# Nanobody designs against an InsH transposase domain protein

The target is a bacterial transposase InsH N-terminal domain-containing protein.

Target sequence: MVFGGKLNRQNRWVILAELIPWDKVEEKYAALFVTNNGRPALPVRVALGALIIKEKSKLPDEELVEYIRESPYLQYFLGYEGYKDELPFDPSMMVHFRKRLSGNILKEINALIIEKNKADDEGRELCT

Starting nanobody, numbered sequentially along the chain: QVQLVESGGGVVQTGDSLMLSCTVSGHTSSVLITGWFRQTPRKQREFVAAITWRRGRTIYGNSVKGRFTVSRDNAKNMVYLRMNSLKPEDTAVYFCAVMTNVFGPFGSEDGYDYWGQGTQVTVSS

Co-folded model of the target and the binder:
């Protein structure tokens, strides 16, 4: 169980994380986050989650990474399986996240979010 | 485009119960979360409660926790707010709102992008 099952399931970050099809987003956009060797540098969930947290909190990038370091719920949102008392990434990485996850890509991701929730809302849709 | 219409507001006495309804119409397949907010003339709009469209997960503001219940009827595209043990400080215009985009436009309160016109609830002492 992630975080030892101790997170409040009614927390807004837990609920927001349920809406996002993280596996499908990773499959579609992982290539944007590779090193010069073609290896993944960071999961897409970390980058996308950080951008969402930035928009909701309105914190400067340096304060944002401290906020994430201090919160198990924000780390859960980024895909952590347990609490780590360390910065999630260097704050300068936010520039790279914004560049790679452009406005058109964010629109595509929201369409995936809607499709996940539309299909599940119909009660009988088979997700593959 | 999503349209929202609140109903059920009115004048009640302290200790009474009241149920508000919100009819959600239009492009409802894009709705992710439905929320309730309230506003008095001298205060900023306050979050009251929300429910997720798919799984019915609920979130409550601290001032109403234990007294108010949010629920939904997917077959009717309706969201409800049952308000129990009403107090004069619950007097406000109550708004239904929906989130269709987790990124939200700039200036949207809590990321909610469509809003109803509001319904007045007045609690007499």
């Amino acid at each position: 169980m992630v975080f030892g099952g101790k997170l409040n399931r009614q927390n807004r970050w837990v609920i927001l994380a349920e809406l996002i099809p993280w596996d499908k987003v990773e499959e579609k956009y992982a290539a944007l986050f590779v090193t010069n060797n073609g290896r993944p540098a960071l999961p897409v969930r970390v980058a996308l989650g950080a951008l969402i947290i930035k928009e909701k909190s309105k914190l400067p990038d340096e304060e944002l990474v401290e906020y994430i370091r201090e919160s198990p719920y924000l780390q859960y949102f980024l895909g952590y399986e347990g609490y780590k008392d360390e910065l999630p990434f260097d704050p300068s990485m936010m520039v790279h996240f914004r560049k790679r996850l452009s406005g058109n890509i964010l629109k595509e991701i929201n369409a995936l979010i809607i499709e996940k929730n539309k299909a599940d809302d119909e009660g009988r849709e088979l997700c593959t | 485009q999503v349209q929202l219409v609140e109903s059920g507001g009115g004048v009640v006495q302290t200790g009474d119960s009241l149920m508000l309804s919100c009819t959600v119409s239009g492009h409802t397949s894009s709705v992710l979360i439905t929320g309730w907010f309230r506003q008095t003339p001298r205060k900023q709009r306050e979050f009251v409660a929300a429910i997720t469209w798919r799984r019915g997960r609920t979130i409550y503001g601290n001032s109403v926790k234990g007294r108010f219940t949010v629920s939904r009827d997917n077959a009717k595209n309706m969201v409800y707010l049952r308000m129990n043990s009403l107090k004069p400080e619950d007097t406000a215009v109550y708004f239904c709102a929906v989130m269709t985009n987790v990124f939200g436009p700039f200036g949207s309160e809590d990321g909610y992008d469509y809003w109803g016109q509001g319904t007045q609830v007045t609690v007499s002492s």

All structures here, and all verdicts on whether a mutation strengthens, weakens or preserves binding, are computed rather than measured.

Design 1. R57->K + F103->P comes out far behind the starting nanobody in the prediction, so the start remains the baseline. In CDR2, R57 forms a salt bridge with target E18, hydrogen-bonds to the backbone of target R9 and rests on target I15. In CDR3, F103 sits among target L48, I52, L106, I109 and N110. The variant cannot be placed reliably on the target. Proline removes the aromatic ring and constrains the loop, a plausible cause, but the lysine may contribute.

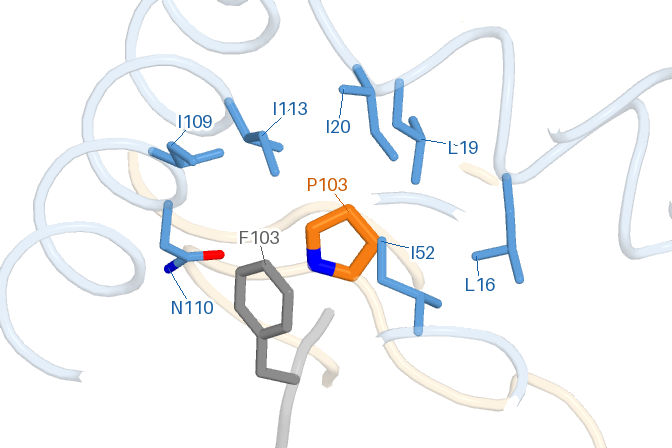
F103->P, with the variant laid onto the earlier pose near target L16, L19, I20, I52 and I109; the old side chain is gray, the new one orange and target residues blue. In every panel, a dashed line is a polar contact in that particular model; only those that persist from model to model count as bonds in the text.

Design 2. L32->Y + F103->Y is predicted to be very harmful and is dropped. L32, in CDR1, lies against target I113, I114 and N117, and again no dependable pose emerges. Tyrosine may be too bulky at 32, or its hydroxyl may suit the largely nonpolar pocket around binder residue 103 poorly.

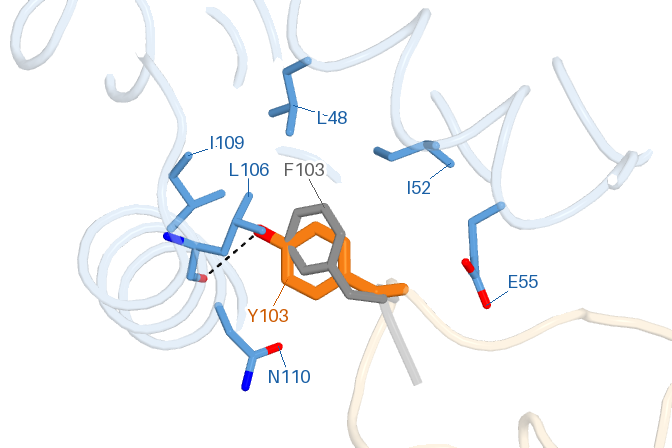
F103->Y beside target L48, I52, E55, L106, I109 and N110.

Design 3. S29->Y + T34->V comes out ahead in the prediction and becomes the baseline. Like the serine before it, Y29 in CDR1 only grazes target I114 and K118, and neither residue at 34 keeps a steady contact with the target. The contacts do not explain the gain or show which mutation supplies it.

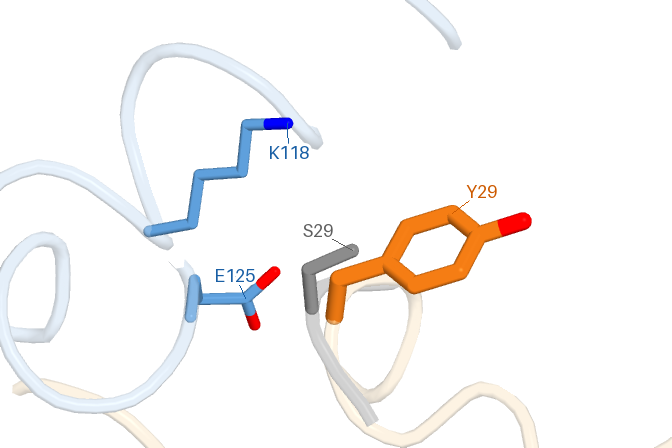
S29->Y near target K118 and E125.

Design 4. S30->L is predicted to be harmless but no improvement, and is not kept. This CDR1 position goes from brushing target I114 to packing against it, and the backbone of binder V31 gains a hydrogen bond to target N117. Leucine is a natural partner for isoleucine, yet the added contact brings no clear benefit.

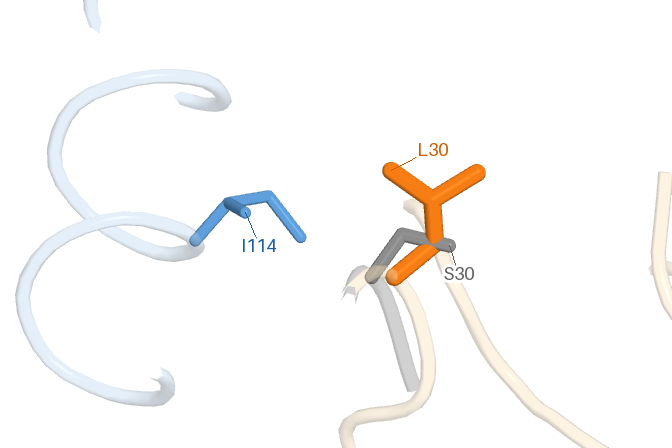
S30->L beside target I114.

Design 5. With G104->S, the nanobody comes out behind in the prediction, and the glycine stays. This CDR3 residue only skims target E55, while serine has no steady contact and neighboring binder F103 picks up target I113. These small differences leave the loss unexplained.

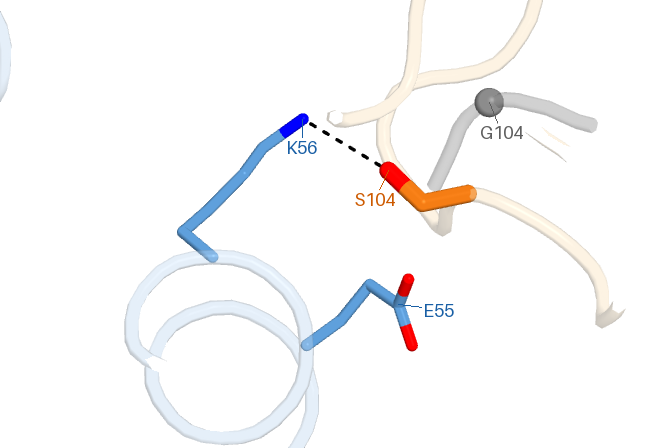
G104->S near target E55 and K56.

Design 6. R57->L is predicted to be harmful and is discarded. Leucine keeps the contact with target I15 but can form neither the salt bridge to target E18 nor the hydrogen bond to the backbone of target R9. In this baseline, exchanging those polar contacts for a purely hydrophobic side chain may account for the cost.

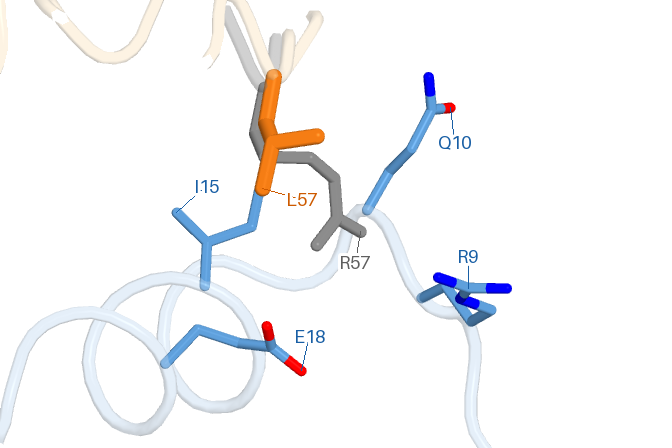
R57->L with target R9, Q10, I15 and E18.

Design 7. L32->N is predicted to be helpful and is carried forward. Leucine's packing against target I113, I114 and N117 gives way to a hydrogen bond with N117, pairing one amide with another, and the pose shifts. The backbone of binder Y29 now also bonds to target N117, while binder V102 and F103 reach target L19 and L16, respectively. Binder I59 leaves target R12, F103 leaves target L48, and V102 loses its backbone bond to target K56. The gain may owe as much to this reseating as to the asparagine's own bond.

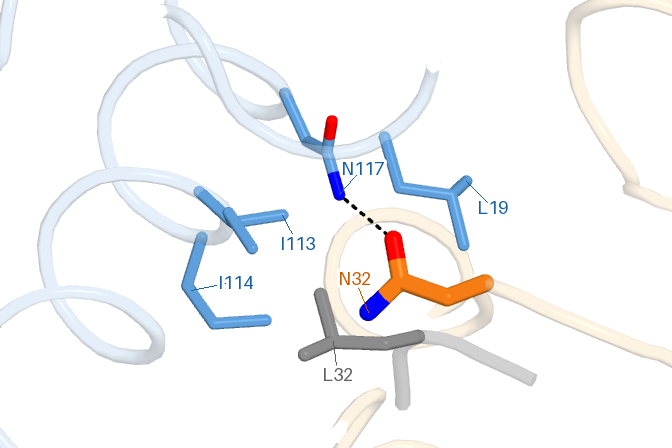
L32->N among target L19, I113, I114 and N117.

Design 8. N32->D + R57->E comes out far behind in the prediction, and the baseline stands. No trustworthy pose is found. Aspartate puts a charge where the neutral amide bonds to target N117, and glutamate would face target E18 with a like charge in place of a salt bridge. Either could be responsible.

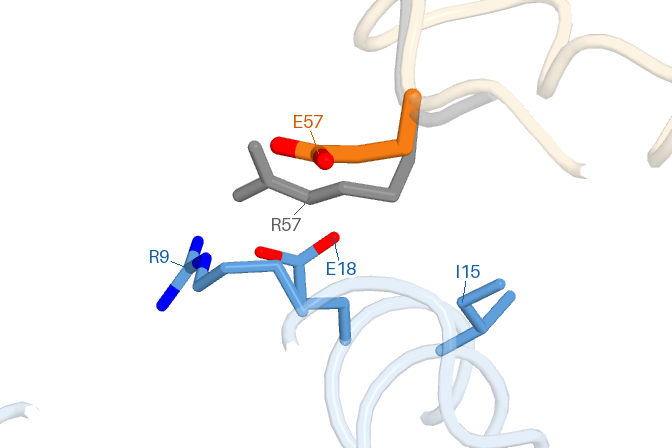
R57->E, with the variant laid onto the earlier pose beside target R9, I15 and E18.

Design 9. Y29->D + I33->F is predicted to be very harmful and is set aside. In the baseline, Y29 lies against target I114 and K118 and bonds through its backbone to target N117. Aspartate trades all of this for a salt bridge to K118. F33, in CDR1, touches target L19 as isoleucine does. Binder R55 gains a salt bridge to target D120, but binder V102 loses target L19 and F103 loses target L16 and I20. The new charge pairs apparently do not make up for the lost packing.

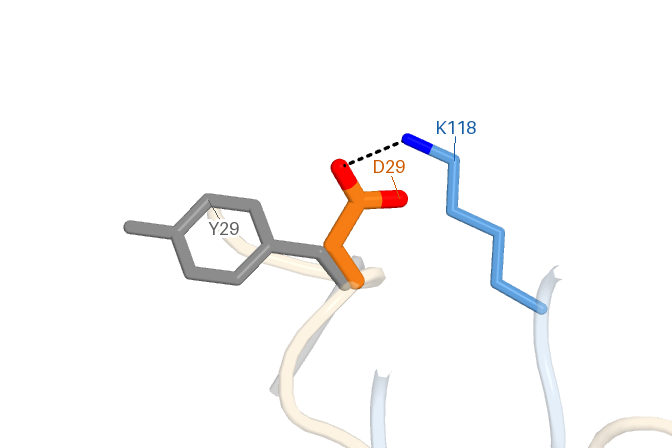
Y29->D beside target K118, with the old binder laid onto the new pose.

Design 10. F106->W + G107->F, both in CDR3, comes out ahead in the prediction and is adopted as the baseline. Tryptophan keeps phenylalanine's contacts with target R12, I15 and L16 and extends to L19. F107 lies against target R12, where glycine has no steady contact. Binder F103 gains target N110, while binder I33 loses its packing on target L19 and V102 loses target I113. Broader aromatic cover of this helix probably helps, though the credit belongs to the pair.

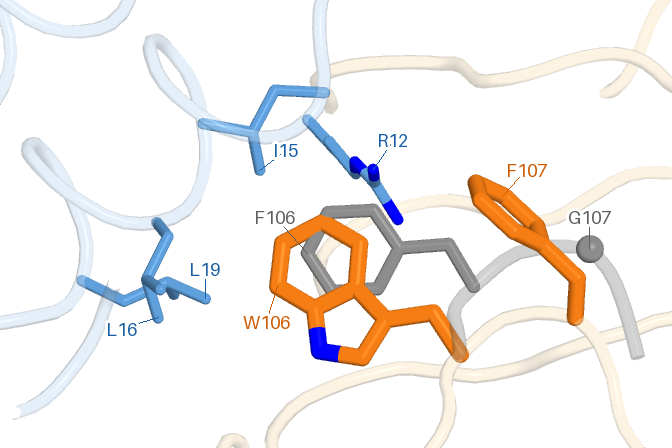
F106->W + G107->F with target R12, I15, L16 and L19.

Design 11. T28->I + R57->S comes out level in the prediction and is not kept. In CDR1, I28 just reaches target D121, where threonine has no steady contact. S57 still touches target I15 but loses E18. The salt bridge therefore seems dispensable here, unless I28 offsets its loss, and the contacts do not show why serine is tolerated when leucine in design 6 is not.

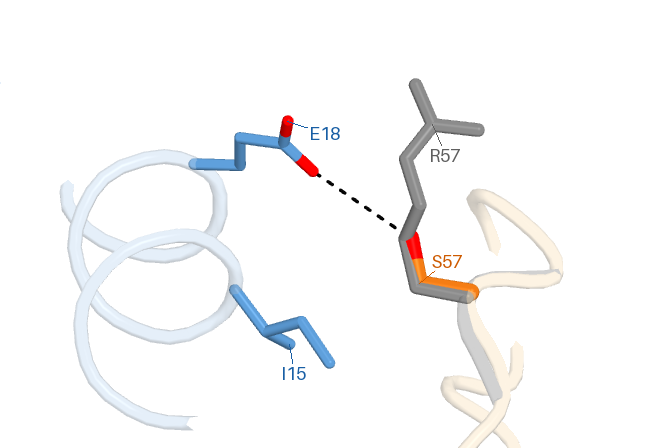
R57->S beside target I15 and E18.

Design 12. For S30->L + G104->E the prediction is about even, so the baseline is unchanged. Old and new residues alike make only glancing contact, position 30 with target I114 and position 104 with target K56, and the glutamate forms no salt bridge with that lysine. Binder Y29 gains packing against target N117, while F107 loses target R12. Despite design 5, position 104 apparently need not be glycine.

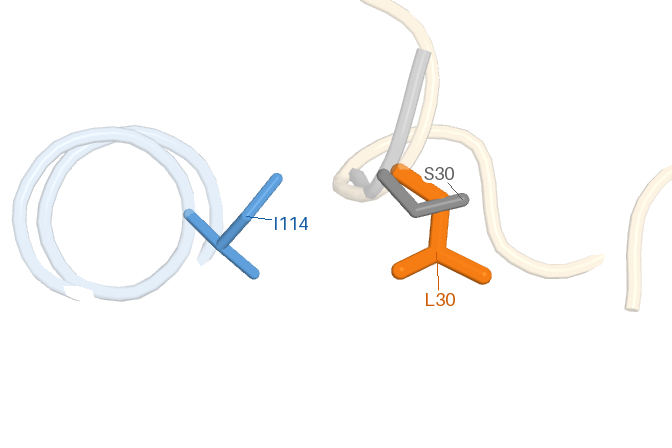
S30->L next to target I114.

Design 13. N32->T + W106->F is predicted to be harmful, and both mutations are dropped. Threonine touches target L19 instead of bonding to target N117. Phenylalanine keeps target R12, I15 and L16 but no longer reaches L19. New contacts from binder R57 to target R9 and from V102 to target I113 do not rescue the design. The result fits a role for the amide, the larger ring or both.

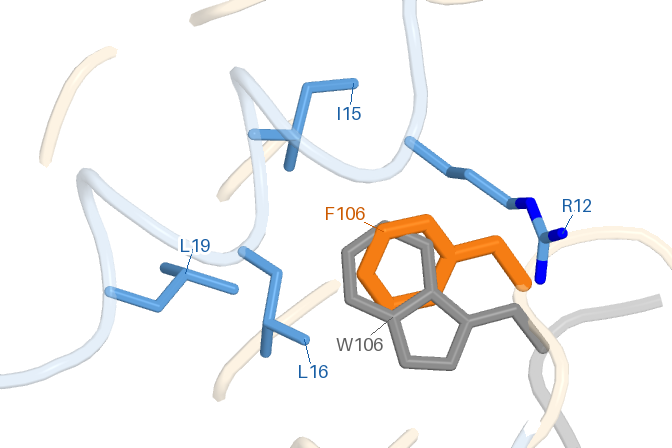
W106->F with target R12, I15, L16 and L19.

Design 14. Y29->I + F103->L comes out behind in the prediction and is not carried forward. I29 keeps the backbone bond to target N117 and packs against N117 and K118, but leaves I114. L103 retains target L16, I52 and L106 and adds a backbone bond to K56, while giving up I20, I109 and N110. The backbone bonds from binder T100 and V102 to target N110 also disappear, although binder R57 regains target R9. Leucine may fill the pocket too little to hold CDR3 in place, but its effect cannot be separated from that of I29.

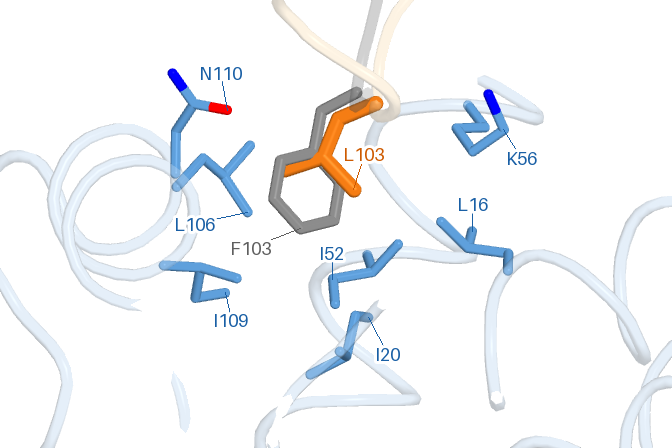
F103->L among target L16, I20, I52, K56, L106, I109 and N110.

Design 15. Y29->D + N101->V is predicted to be very harmful, leaving the baseline as it is. D29 again swaps tyrosine's contacts for a salt bridge to target K118. In CDR3, V101 only brushes target N110, against which asparagine packs. Binder N32 switches its hydrogen bond from target N117 to N110, and binder V102 and W106 both lose target L19. Sharing D29 with design 9 makes the aspartate a suspect, though it is never tested alone.

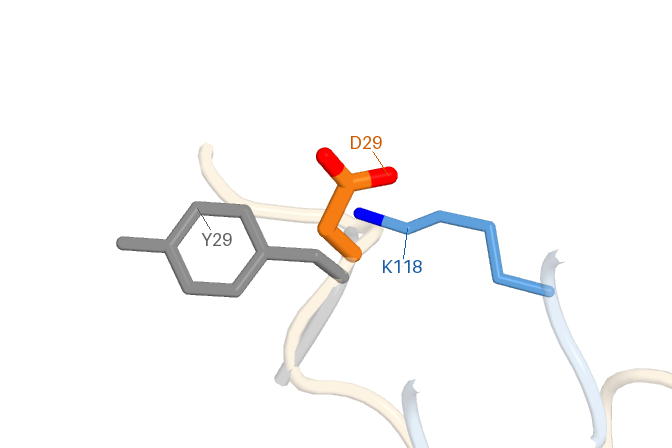
Y29->D near target K118, with the old binder laid onto the new pose.

Design 16. I33->R + R57->P comes out behind in the prediction and is discarded. I33 only grazes target L19, whereas arginine brings a positive charge close to target K56. P57 packs against target R12 and I15 but loses E18. Binder Y29 and N32 both lose their bonds to target N117, though binder V102 regains target K56 and I113. Charge repulsion or a constrained CDR2 could be disturbing the fit.

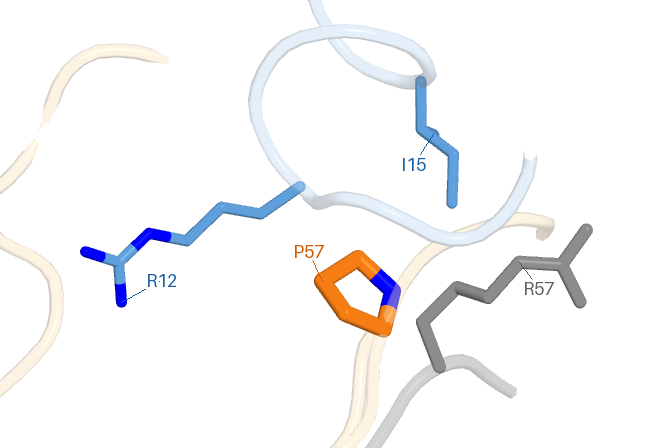
R57->P beside target R12 and I15, with the old binder laid onto the new pose.

Design 17. R55->K is predicted to be harmless, with no clear gain, and the arginine stays. This CDR2 position goes from skimming target E18 to packing against it, without forming a salt bridge. Keeping the positive charge at a lightly engaged position plausibly changes little.

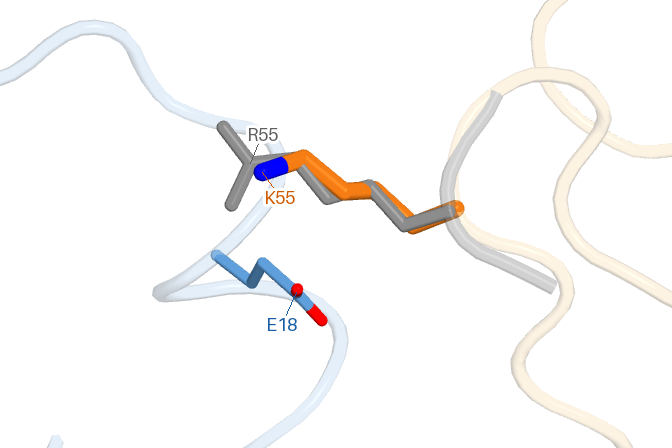
R55->K beside target E18.

The best nanobody overall is design 10, carrying S29->Y + L32->N + T34->V + F106->W + G107->F. It comes out far ahead of the start in the prediction, and its interface is modelled with confidence.

Final sequence: QVQLVESGGGVVQTGDSLMLSCTVSGHTYSVNIVGWFRQTPRKQREFVAAITWRRGRTIYGNSVKGRFTVSRDNAKNMVYLRMNSLKPEDTAVYFCAVMTNVFGPWFSEDGYDYWGQGTQVTVSS

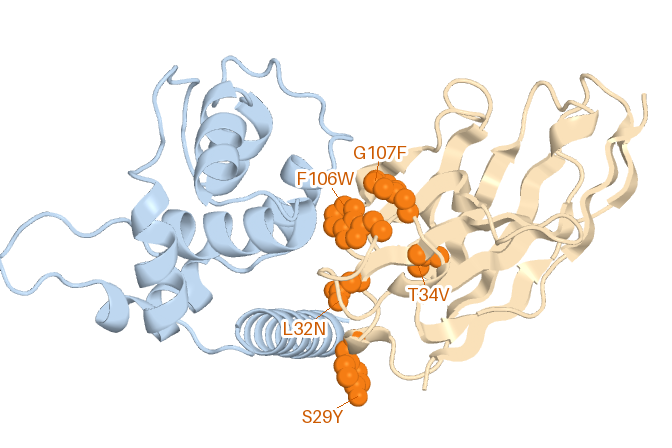
The whole final complex, with the target in pale blue, the binder in pale orange and side chains that differ from the start as orange spheres.

The predictions favor a binder that covers this target's hydrophobic helical surfaces with CDR3. Binder F103 fills the pocket of target L16, I20, I52, L106 and I109, and V102 lies against target L16 and L19. Large aromatics at binder 106 and 107 together cover target R12, I15, L16 and L19. Binder N101 packs against target N110, which also bonds to the backbone of binder T100 and V102.

In CDR1, they favor a small neutral amide at 32 bonding to target N117, and a tyrosine at 29 lying along target I114 and K118. In CDR2, R54 pairs with target D121, I59 rests on target I15, and R57 pairs with target E18, although serine at 57 is tolerated alongside I28. The mutations tried at binder 30 and 55 make little difference.

The predictions argue against leucine at binder 57 and serine at 104. On the evidence of paired mutations only, they also discourage replacing F103, putting acids at 29, 32 or 57, and introducing arginine at 33 or proline at 57. A new salt bridge appears to be a poor trade when it costs hydrophobic packing or the hydrogen bonds to target N117.